Nanobody designs against the Hpt domain protein of Geotalea uraniireducens

Target sequence: MTDCCPSTILDQAALDNIRSLNNDAEPDVLGKVVCIYLRNSPQLLRSLSEAVAKCDAPVIEQAAHSLKSSSAMLGAMKLANLLTELEEVGHNHSDVNSCELVSAIEAEFIQVCKALKAELQAACSDVE

Starting nanobody, numbered sequentially like the target: EVQLVESGGGLVQAGGSLRLSCVASGISISGNALAWYRQPPGNERDWVATIFGGLLLYADSVKGRFTVSRDNAKNTLYLQMNSLEPEDTATYYCWDYSNRIWGQGTLVTVSS

Predicted starting complex, target first:
């Protein structure tokens, strides 16, 4: 199931919506948003992983929701859907395969980050 | 249930100031991308400002006059509008990029 079409990692309509915000003062809005995502989202993912290990359902729900929101904004819909599943696990305490779900989220996050970096050819010094 | 509720609009004289609030419920605004848009009468919605993490972005027409900020403890996004001009007359909307949800809007009227 990891062989989904690579071109569907990011919804280009979502990226185009962000590009439409470009103006004279901010000519590369997408670039700025992507840099902030790449800088902040590993921290959210770490918080989520730690919360799963501790069975901290409120934190699981909150962290999954936040990362889902950022990912959906950038069009990473497969990642957002996986995070929705984990958000539901936190809400319901129905943890059957949370470690495998976190592993799937981490794998997809790597693909999302690669795709976002490909949208930017300029280095973001914060993300190397 | 996810909701965004704007408030603080009203009638103000040119040169005046107004502060808009957007209270979120059902989501945390921490880490979320949120924006202010405005819709002048009879026109399309125009982007005003976006906040994402520590990033603050402004449209050219409002830069230096408007300030967007966030209070995570109150789950509220703010727009401070100074030096208002009649061209700023519009219904102002809060937008959540992730859930694709608008608030109901708050009307700002700037009279000459």
């Amino acid at each position: 199931m990891t062989d989904c079409c690579p071109s569907t990692i990011l919804d280009q309509a979502a990226l185009d919506n962000i590009r439409s915000l470009n103006n004279d003062a901010e000519p590369d809005v997408l670039g700025k948003v992507v840099c902030i995502y790449l800088r902040n989202s590993p921290q959210l993912l770490r918080s989520l992983s730690e919360a799963v290990a501790k069975c901290d359902a409120p934190v699981i729900e909150q962290a999954a929701h936040s990362l889902k929101s950022s990912s959906a904004m950038l069009g990473a819909m497969k990642l957002a859907n996986l995070l929705t599943e984990l958000e539901e696990v936190g809400h319901n305490h129905s943890d059957v395969n949370s470690c495998e779900l976190v592993s799937a989220i981490e794998a997809e996050f790597i693909q999302v980050c690669k795709a976002l970096k490909a949208e930017l050819q300029a280095a973001c010094s914060d993300v190397e | 249930e996810v909701q965004l509720v704007e408030s603080g609009g009203g009638l103000v004289q040119a040169g005046g100031s107004l502060r808009l609030s957007c209270v979120a419920s059902g989501i945390s605004i921490s880490g979320n991308a949120l924006a202010w848009y405005r819709q002048p009468p009879g026109n399309e919605r125009d982007w005003v400002a976006t906040i994402f993490g520590g990033l603050l972005l402004y449209a050219d027409s409002v830069k230096g006059r408007f300030t967007v900020s966030r209070d995570n403890a109150k789950n509220t996004l703010y727009l401070q509008m100074n030096s208002l001009e009649p061209e700023d007359t519009a219904t102002y909307y809060c937008w959540d990029y992730s859930n694709r949800i608008w608030g109901q809007g708050t009307l700002v009227t700037v009279s000459s």

All structures and binding outcomes here are computed predictions, with no experimental measurements behind them.

Design 1. The predicted effect of F52L, Y97R and S98V together on binding was detrimental. In the starting binder, F52 in CDR2 lay against target V33, I36, Y37, S70 and M73, while in CDR3, Y97 met target L21 and M73, and S98 met target S69. The variant could not be placed reliably. Removing aromatic rings from a largely nonpolar surface may have been costly, but no single substitution could be blamed.

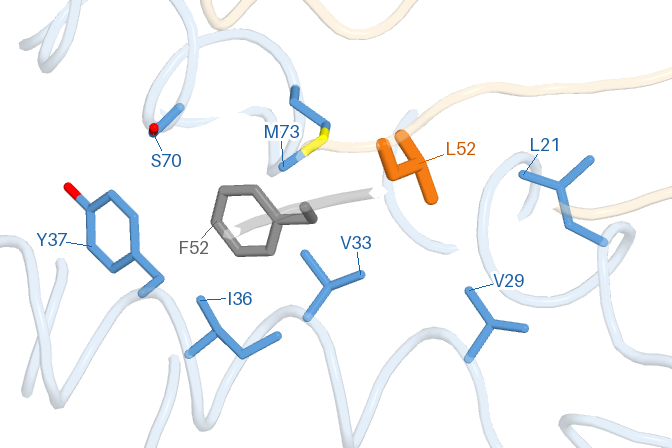
The F52L site near target V33, I36, Y37 and M73, with the old side chain gray, the new one orange and target residues blue. Dashes in these pictures mark polar contacts in a single prediction; the text goes by what most predictions agree on, which may be fewer bonds.

Design 2. With A33K, S98Q and R100P, the modelled interaction with the target suffered. Binder A33 in CDR1 had rested on target M73 and binder S98 on target S69, whereas R100 in CDR3 only grazed target D11 and A14. No dependable pose emerged. A long, charged lysine might fit poorly beside the methionine, although it was not tested alone.

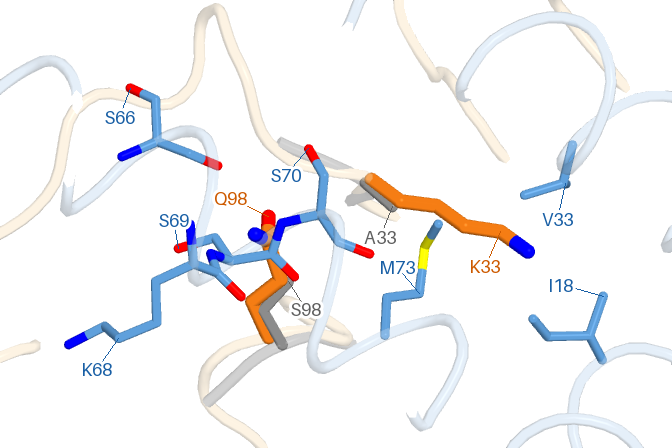
A33K and S98Q, laid onto the earlier design's pose, near target S69, S70 and M73.

Design 3. For L57Y, the computed verdict was that binding worsened. Binder L57 in CDR2 had leaned on target E26, and the tyrosine variant had no trustworthy placement. The larger, more rigid side chain may have been hard to accommodate, but there were no new contacts to confirm this.

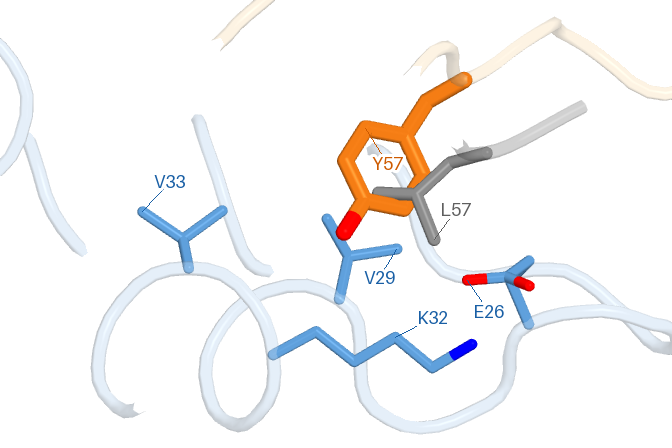
L57Y near target E26, V29, K32 and V33.

Design 4. S98V left the binder's predicted hold on the target about as it was. Valine touched target S69 just as serine had, while binder F52 lost contact with target Y37. A small nonpolar residue therefore seemed tolerable at this CDR3 position, which pointed to the other substitutions as the likelier trouble in design 1. The starting sequence remained the running best.

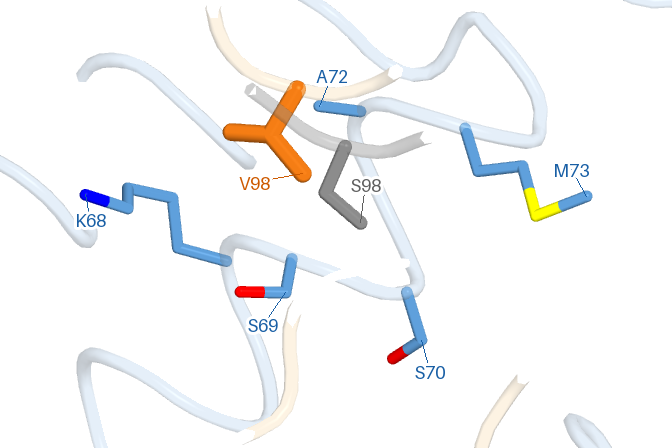
S98V near target K68, S69 and A72.

Design 5. The expected outcome for G53E, Y97I and S98D, compared with the running best, was a loss. Binder G53 in CDR2 had only brushed target I36 and N40, while Y97 covered target L21 and M73, and S98 adjoined target S69. The variant's position on the target was uncertain, so the effects of the added acids and the missing ring could not be separated.

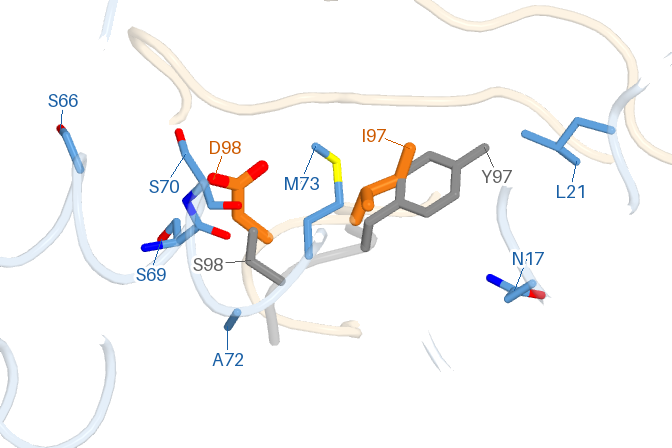
Y97I and S98D, laid onto the earlier design's pose, near target L21, S69 and M73.

Design 6. The effect of F52Y on predicted binding was favorable. Tyrosine kept the phenylalanine's contacts with target V33, I36, Y37, S70 and M73, but the pose shifted. In the binder's CDR1, I27 now reached target Q62, the S28 backbone hydrogen-bonded to that same residue, and N32 hydrogen-bonded to target S66. The added hydroxyl had no evident partner, so the benefit may have come from the repositioning. This design became the running best.

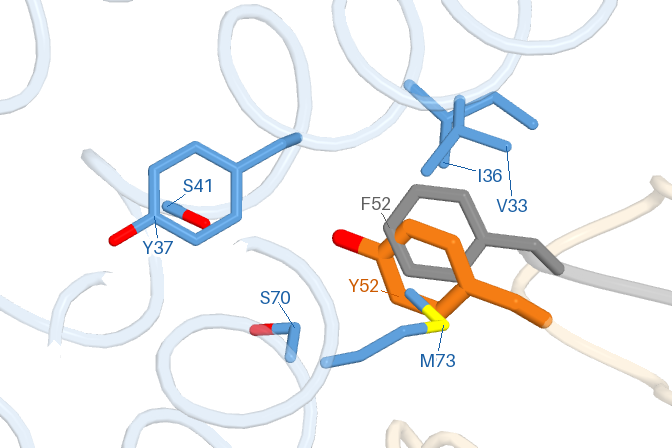
F52Y among target V33, I36, Y37, S70 and M73.

Design 7. With G31N, N32D and S98R, the computed interaction suffered greatly. In the running best, binder G31 in CDR1 skimmed target S66 and S69, and N32 hydrogen-bonded to target S66. Binder S98 nestled against target H65, K68 and S69, with a hydrogen bond to the H65 backbone. No credible pose was found for the variant. Arginine could have crowded that site or repelled target K68, though the combination left the cause open.

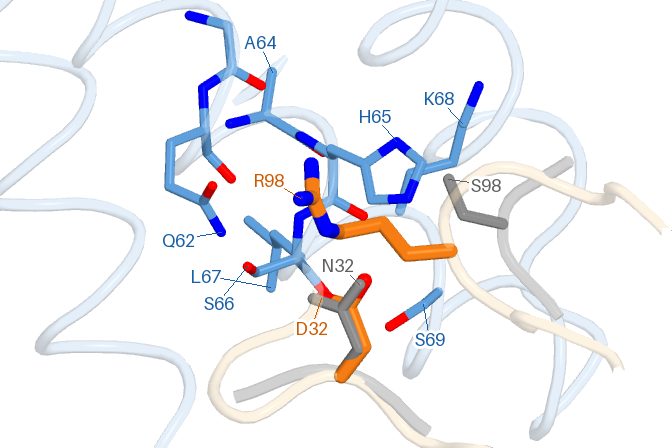
S98R and N32D, laid onto the earlier design's pose, near target H65, S66, K68 and S69.

Design 8. For N99D, the predicted verdict was improved binding. This CDR3 residue stayed peripheral, exchanging a glancing contact with target H65 for one with target K68. Elsewhere, binder N32 settled against target S69, and binder D96 gained a hydrogen bond to that serine. A negative charge near the lysine may have helped position the loop, although no salt bridge appeared. N99D was carried forward.

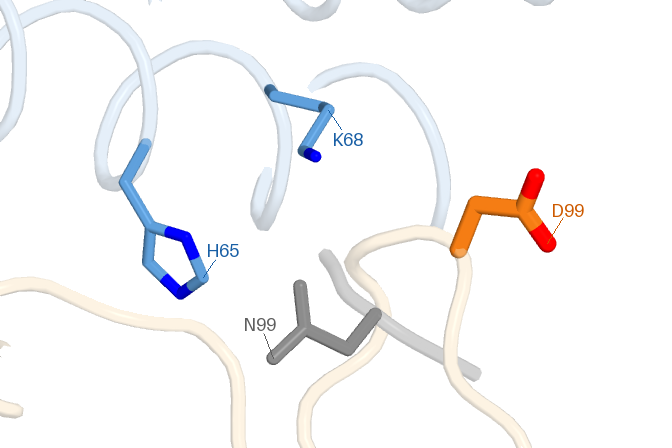
N99D near target H65 and K68.

Design 9. D96Y left the modelled hold on the target far looser than in the running best. Binder D96 in CDR3 had lain against target H65 and hydrogen-bonded to both H65 and S69. With tyrosine, the complex could not be modelled convincingly. A bulky neutral ring probably could not replace a compact carboxylate serving these polar partners.

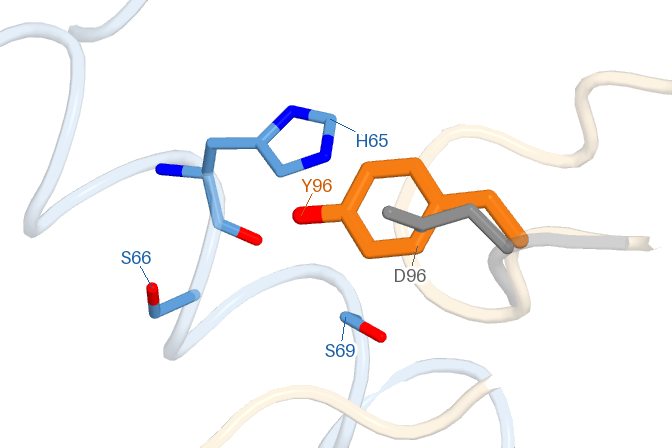
D96Y, laid onto the earlier design's pose, near target H65, S66 and S69.

Design 10. The predicted outcome for the reversion Y52F was a loss against the running best. Phenylalanine retained target V33, I36, S70 and M73 and regained Y37, which the tyrosine no longer touched, while binder R100 reached target M77. However, binder V2 and D96 stopped packing against target H65, and D96 lost its hydrogen bond to target S69. As in design 6, the hydroxyl seemed to matter through how the rest of the binder sat.

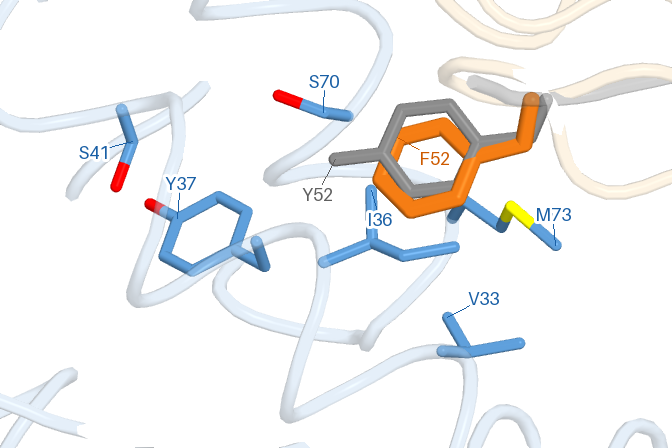
Y52F among target V33, I36, Y37, S70 and M73.

Design 11. The computed effect of Y97M on binding was strongly detrimental. Binder Y97 had spanned target S69 and M73, and the methionine variant yielded no reliable pose. Methionine is hydrophobic but flexible, so the result suggested that this site benefited from a broad, rigid ring.

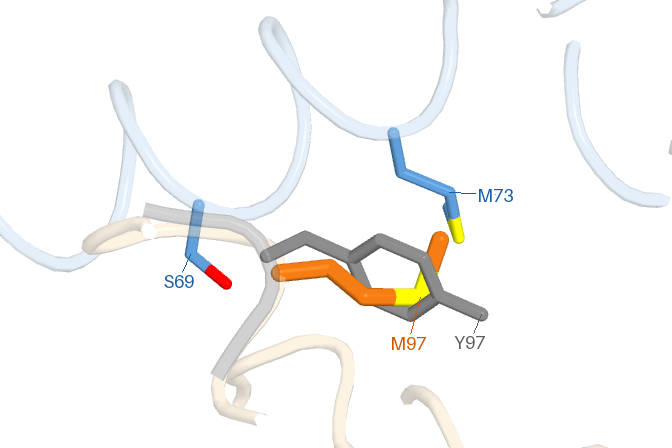
Y97M, laid onto the earlier design's pose, near target S69 and M73.

Design 12. The predicted interaction between the target and the D99E variant suffered. Aspartate had lain just within reach of target K68, whereas the longer glutamate met target H65 and approached the like-charged target E87. Binder V2 and D96 lost their packing on target H65, and I27 left target Q62, although framework residue D60 gained target N23. The extra length may have unsettled the arrangement around the histidine, with repulsion possibly contributing.

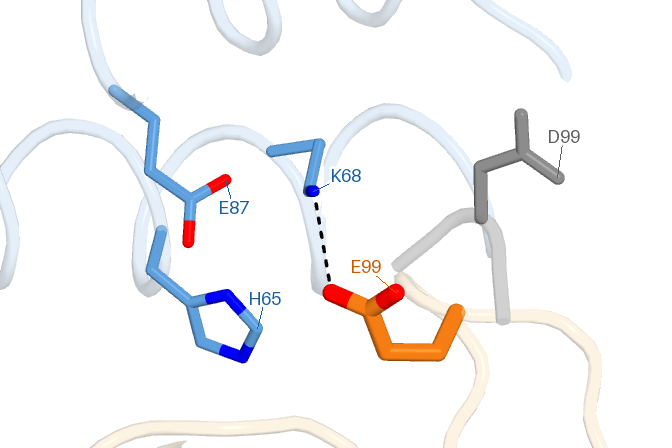
D99E near target H65, K68 and E87.

Design 13. The verdict on N32G was that modelled binding worsened. Binder N32 had hydrogen-bonded to target H65 and S66 and rested on S69, while glycine made only faint contact with the serines. Binder V2 parted from target H65, and I27 and S28 from target Q62. A new backbone hydrogen bond from binder S30 to target S66, and a contact between binder D60 and target N23, apparently did not make up for the missing polar side chain.

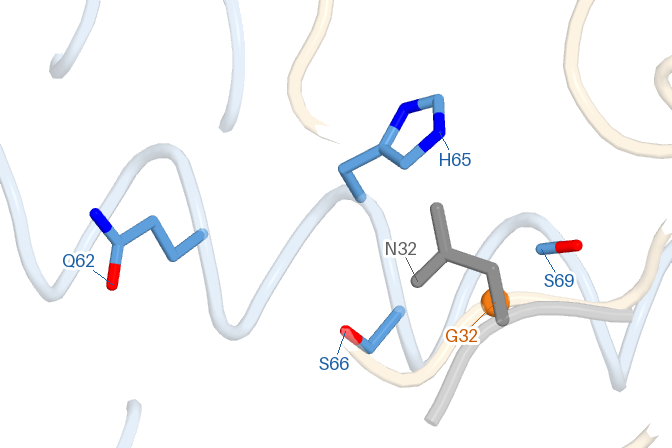
N32G near target Q62, H65, S66 and S69.

Design 14. N32D left the predicted hold on the target far tighter. Aspartate preserved the hydrogen bonds to target H65 and S66 and the contact with S69. The backbone of binder S98 gained a hydrogen bond to target K68, while binder D96 stopped packing on target H65. Such modest changes did not explain the size of the gain, though a carboxylate may accept hydrogen bonds more strongly than an amide. N32D joined the running best, suggesting that its companions or the earlier background had caused the setback in design 7.

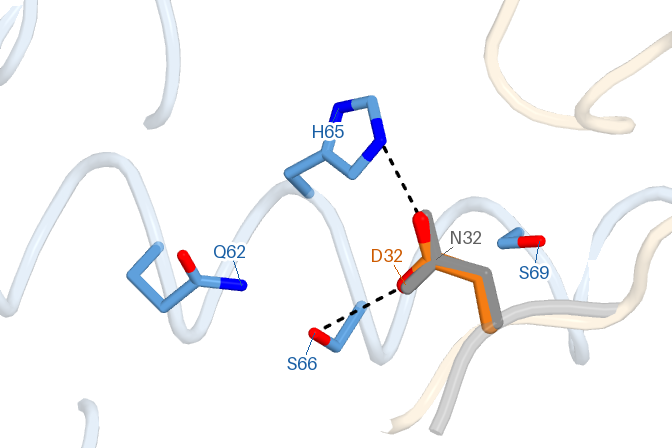
N32D near target Q62, H65, S66 and S69.

Design 15. The expected outcome for S28T, relative to the running best, was a loss. Threonine at this CDR1 position kept the backbone hydrogen bond to target Q62 and added another through its side chain. The contacts did not account for the decline, and an extra hydrogen bond was evidently no guarantee of a better design.

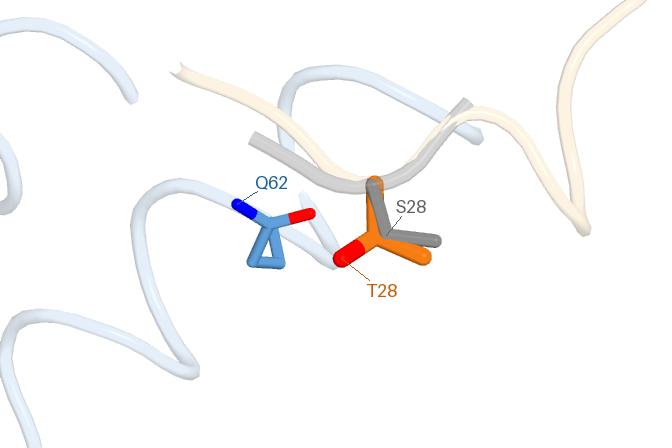
S28T beside target Q62.

Design 16. The effect of Y97L on predicted binding was severely detrimental. Leucine still touched target M73 but no longer reached S69, and neighboring binder S98 lost both its packing against target H65 and its hydrogen bond to that backbone. Together with Y97M, this suggested that hydrophobicity alone was insufficient, and that the ring helped support the adjacent part of CDR3.

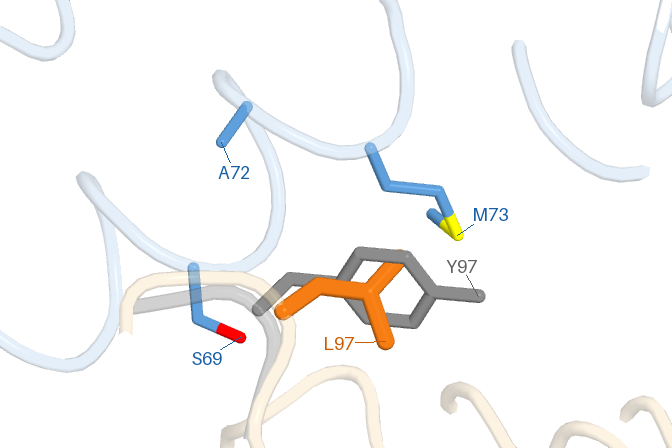
Y97L near target S69, A72 and M73.

Design 17. The modelled interaction between the target and the S98Y variant suffered heavily. Serine had fitted against target H65, K68 and S69, with hydrogen bonds involving H65 and K68. Tyrosine gave up those bonds and lay on target K68, S69 and A72 instead. Binder I27, S28 and D32 lost interactions with target E61, Q62 and S66 respectively, although the backbone of binder Y58 hydrogen-bonded to target N23. The ring was probably too large for the site and displaced CDR1 indirectly.

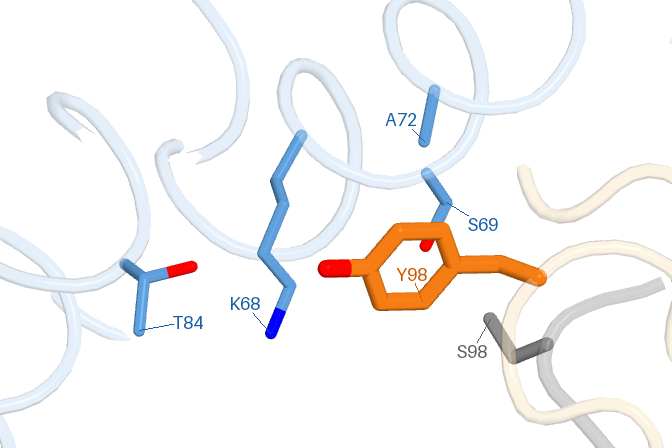
S98Y, with the old binder laid onto the new pose, near target K68, S69 and A72.

Design 18. For G53Y, Y97F and S98A together, the computed verdict was improved binding. Binder Y53 lay against target I36 and N40, where glycine had scarcely reached I36. Binder F97 kept a ring on target M73 but lost S69, and A98 retained contact with target H65, K68 and S69 without the serine's hydrogen bonds. Extra coverage by CDR2 may have outweighed those losses, but no substitution was isolated. All three were kept.

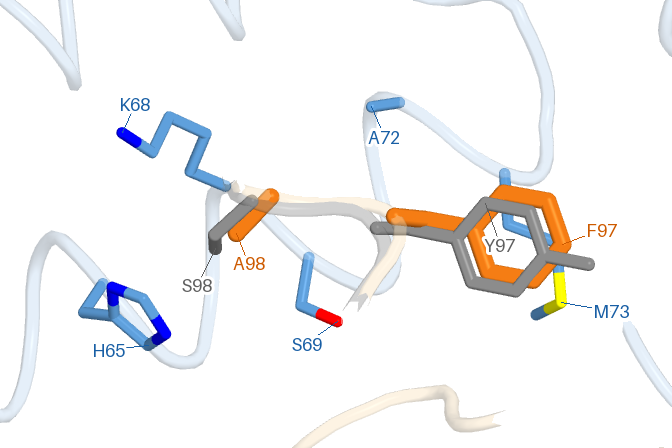
S98A and Y97F near target H65, K68, S69 and M73.

Design 18 was the best overall, carrying N32D, F52Y, G53Y, Y97F, S98A and N99D. It was predicted to bind far better than the starting nanobody, with a confidently modelled interface.

Final sequence: EVQLVESGGGLVQAGGSLRLSCVASGISISGDALAWYRQPPGNERDWVATIYYGLLLYADSVKGRFTVSRDNAKNTLYLQMNSLEPEDTATYYCWDFADRIWGQGTLVTVSS

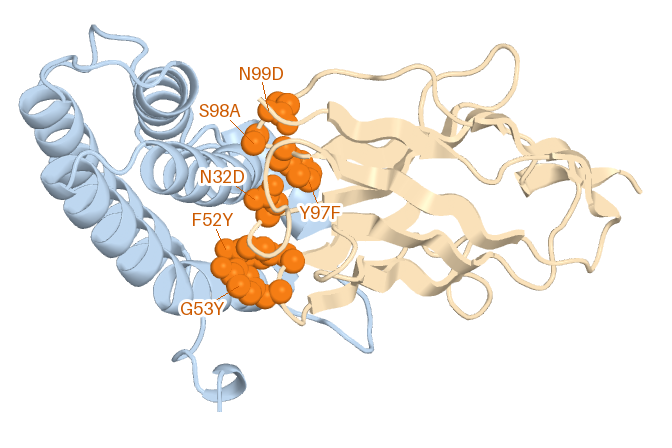
The whole final complex, with the target pale blue, the binder pale orange and side chains that differ from the start shown as orange spheres.

The predictions favored a binder that covered the target's nonpolar surface with rings and met its polar surface with short acids. On the nonpolar side, binder position 52 lay over target V33, I36, S70 and M73, with tyrosine preferred to phenylalanine. Position 97 appeared to need an aromatic ring against target M73. Binder A33, W47, L55 and L57 completed this face, and Y53 extended it toward target N40, though its individual value remained unknown.

On the polar side, the models favored aspartates at binder positions 32 and 96, hydrogen-bonding to target H65, S66 and S69. Position 98 suited a small residue such as serine or alanine, with valine tolerated in the starting pose. Aspartate was preferred at position 99, even though it ended up near the like-charged target E87. The predictions argued against methionine or leucine at binder position 97, tyrosine at 57, 96 or 98, glycine at 32, glutamate at 99 and threonine at 28.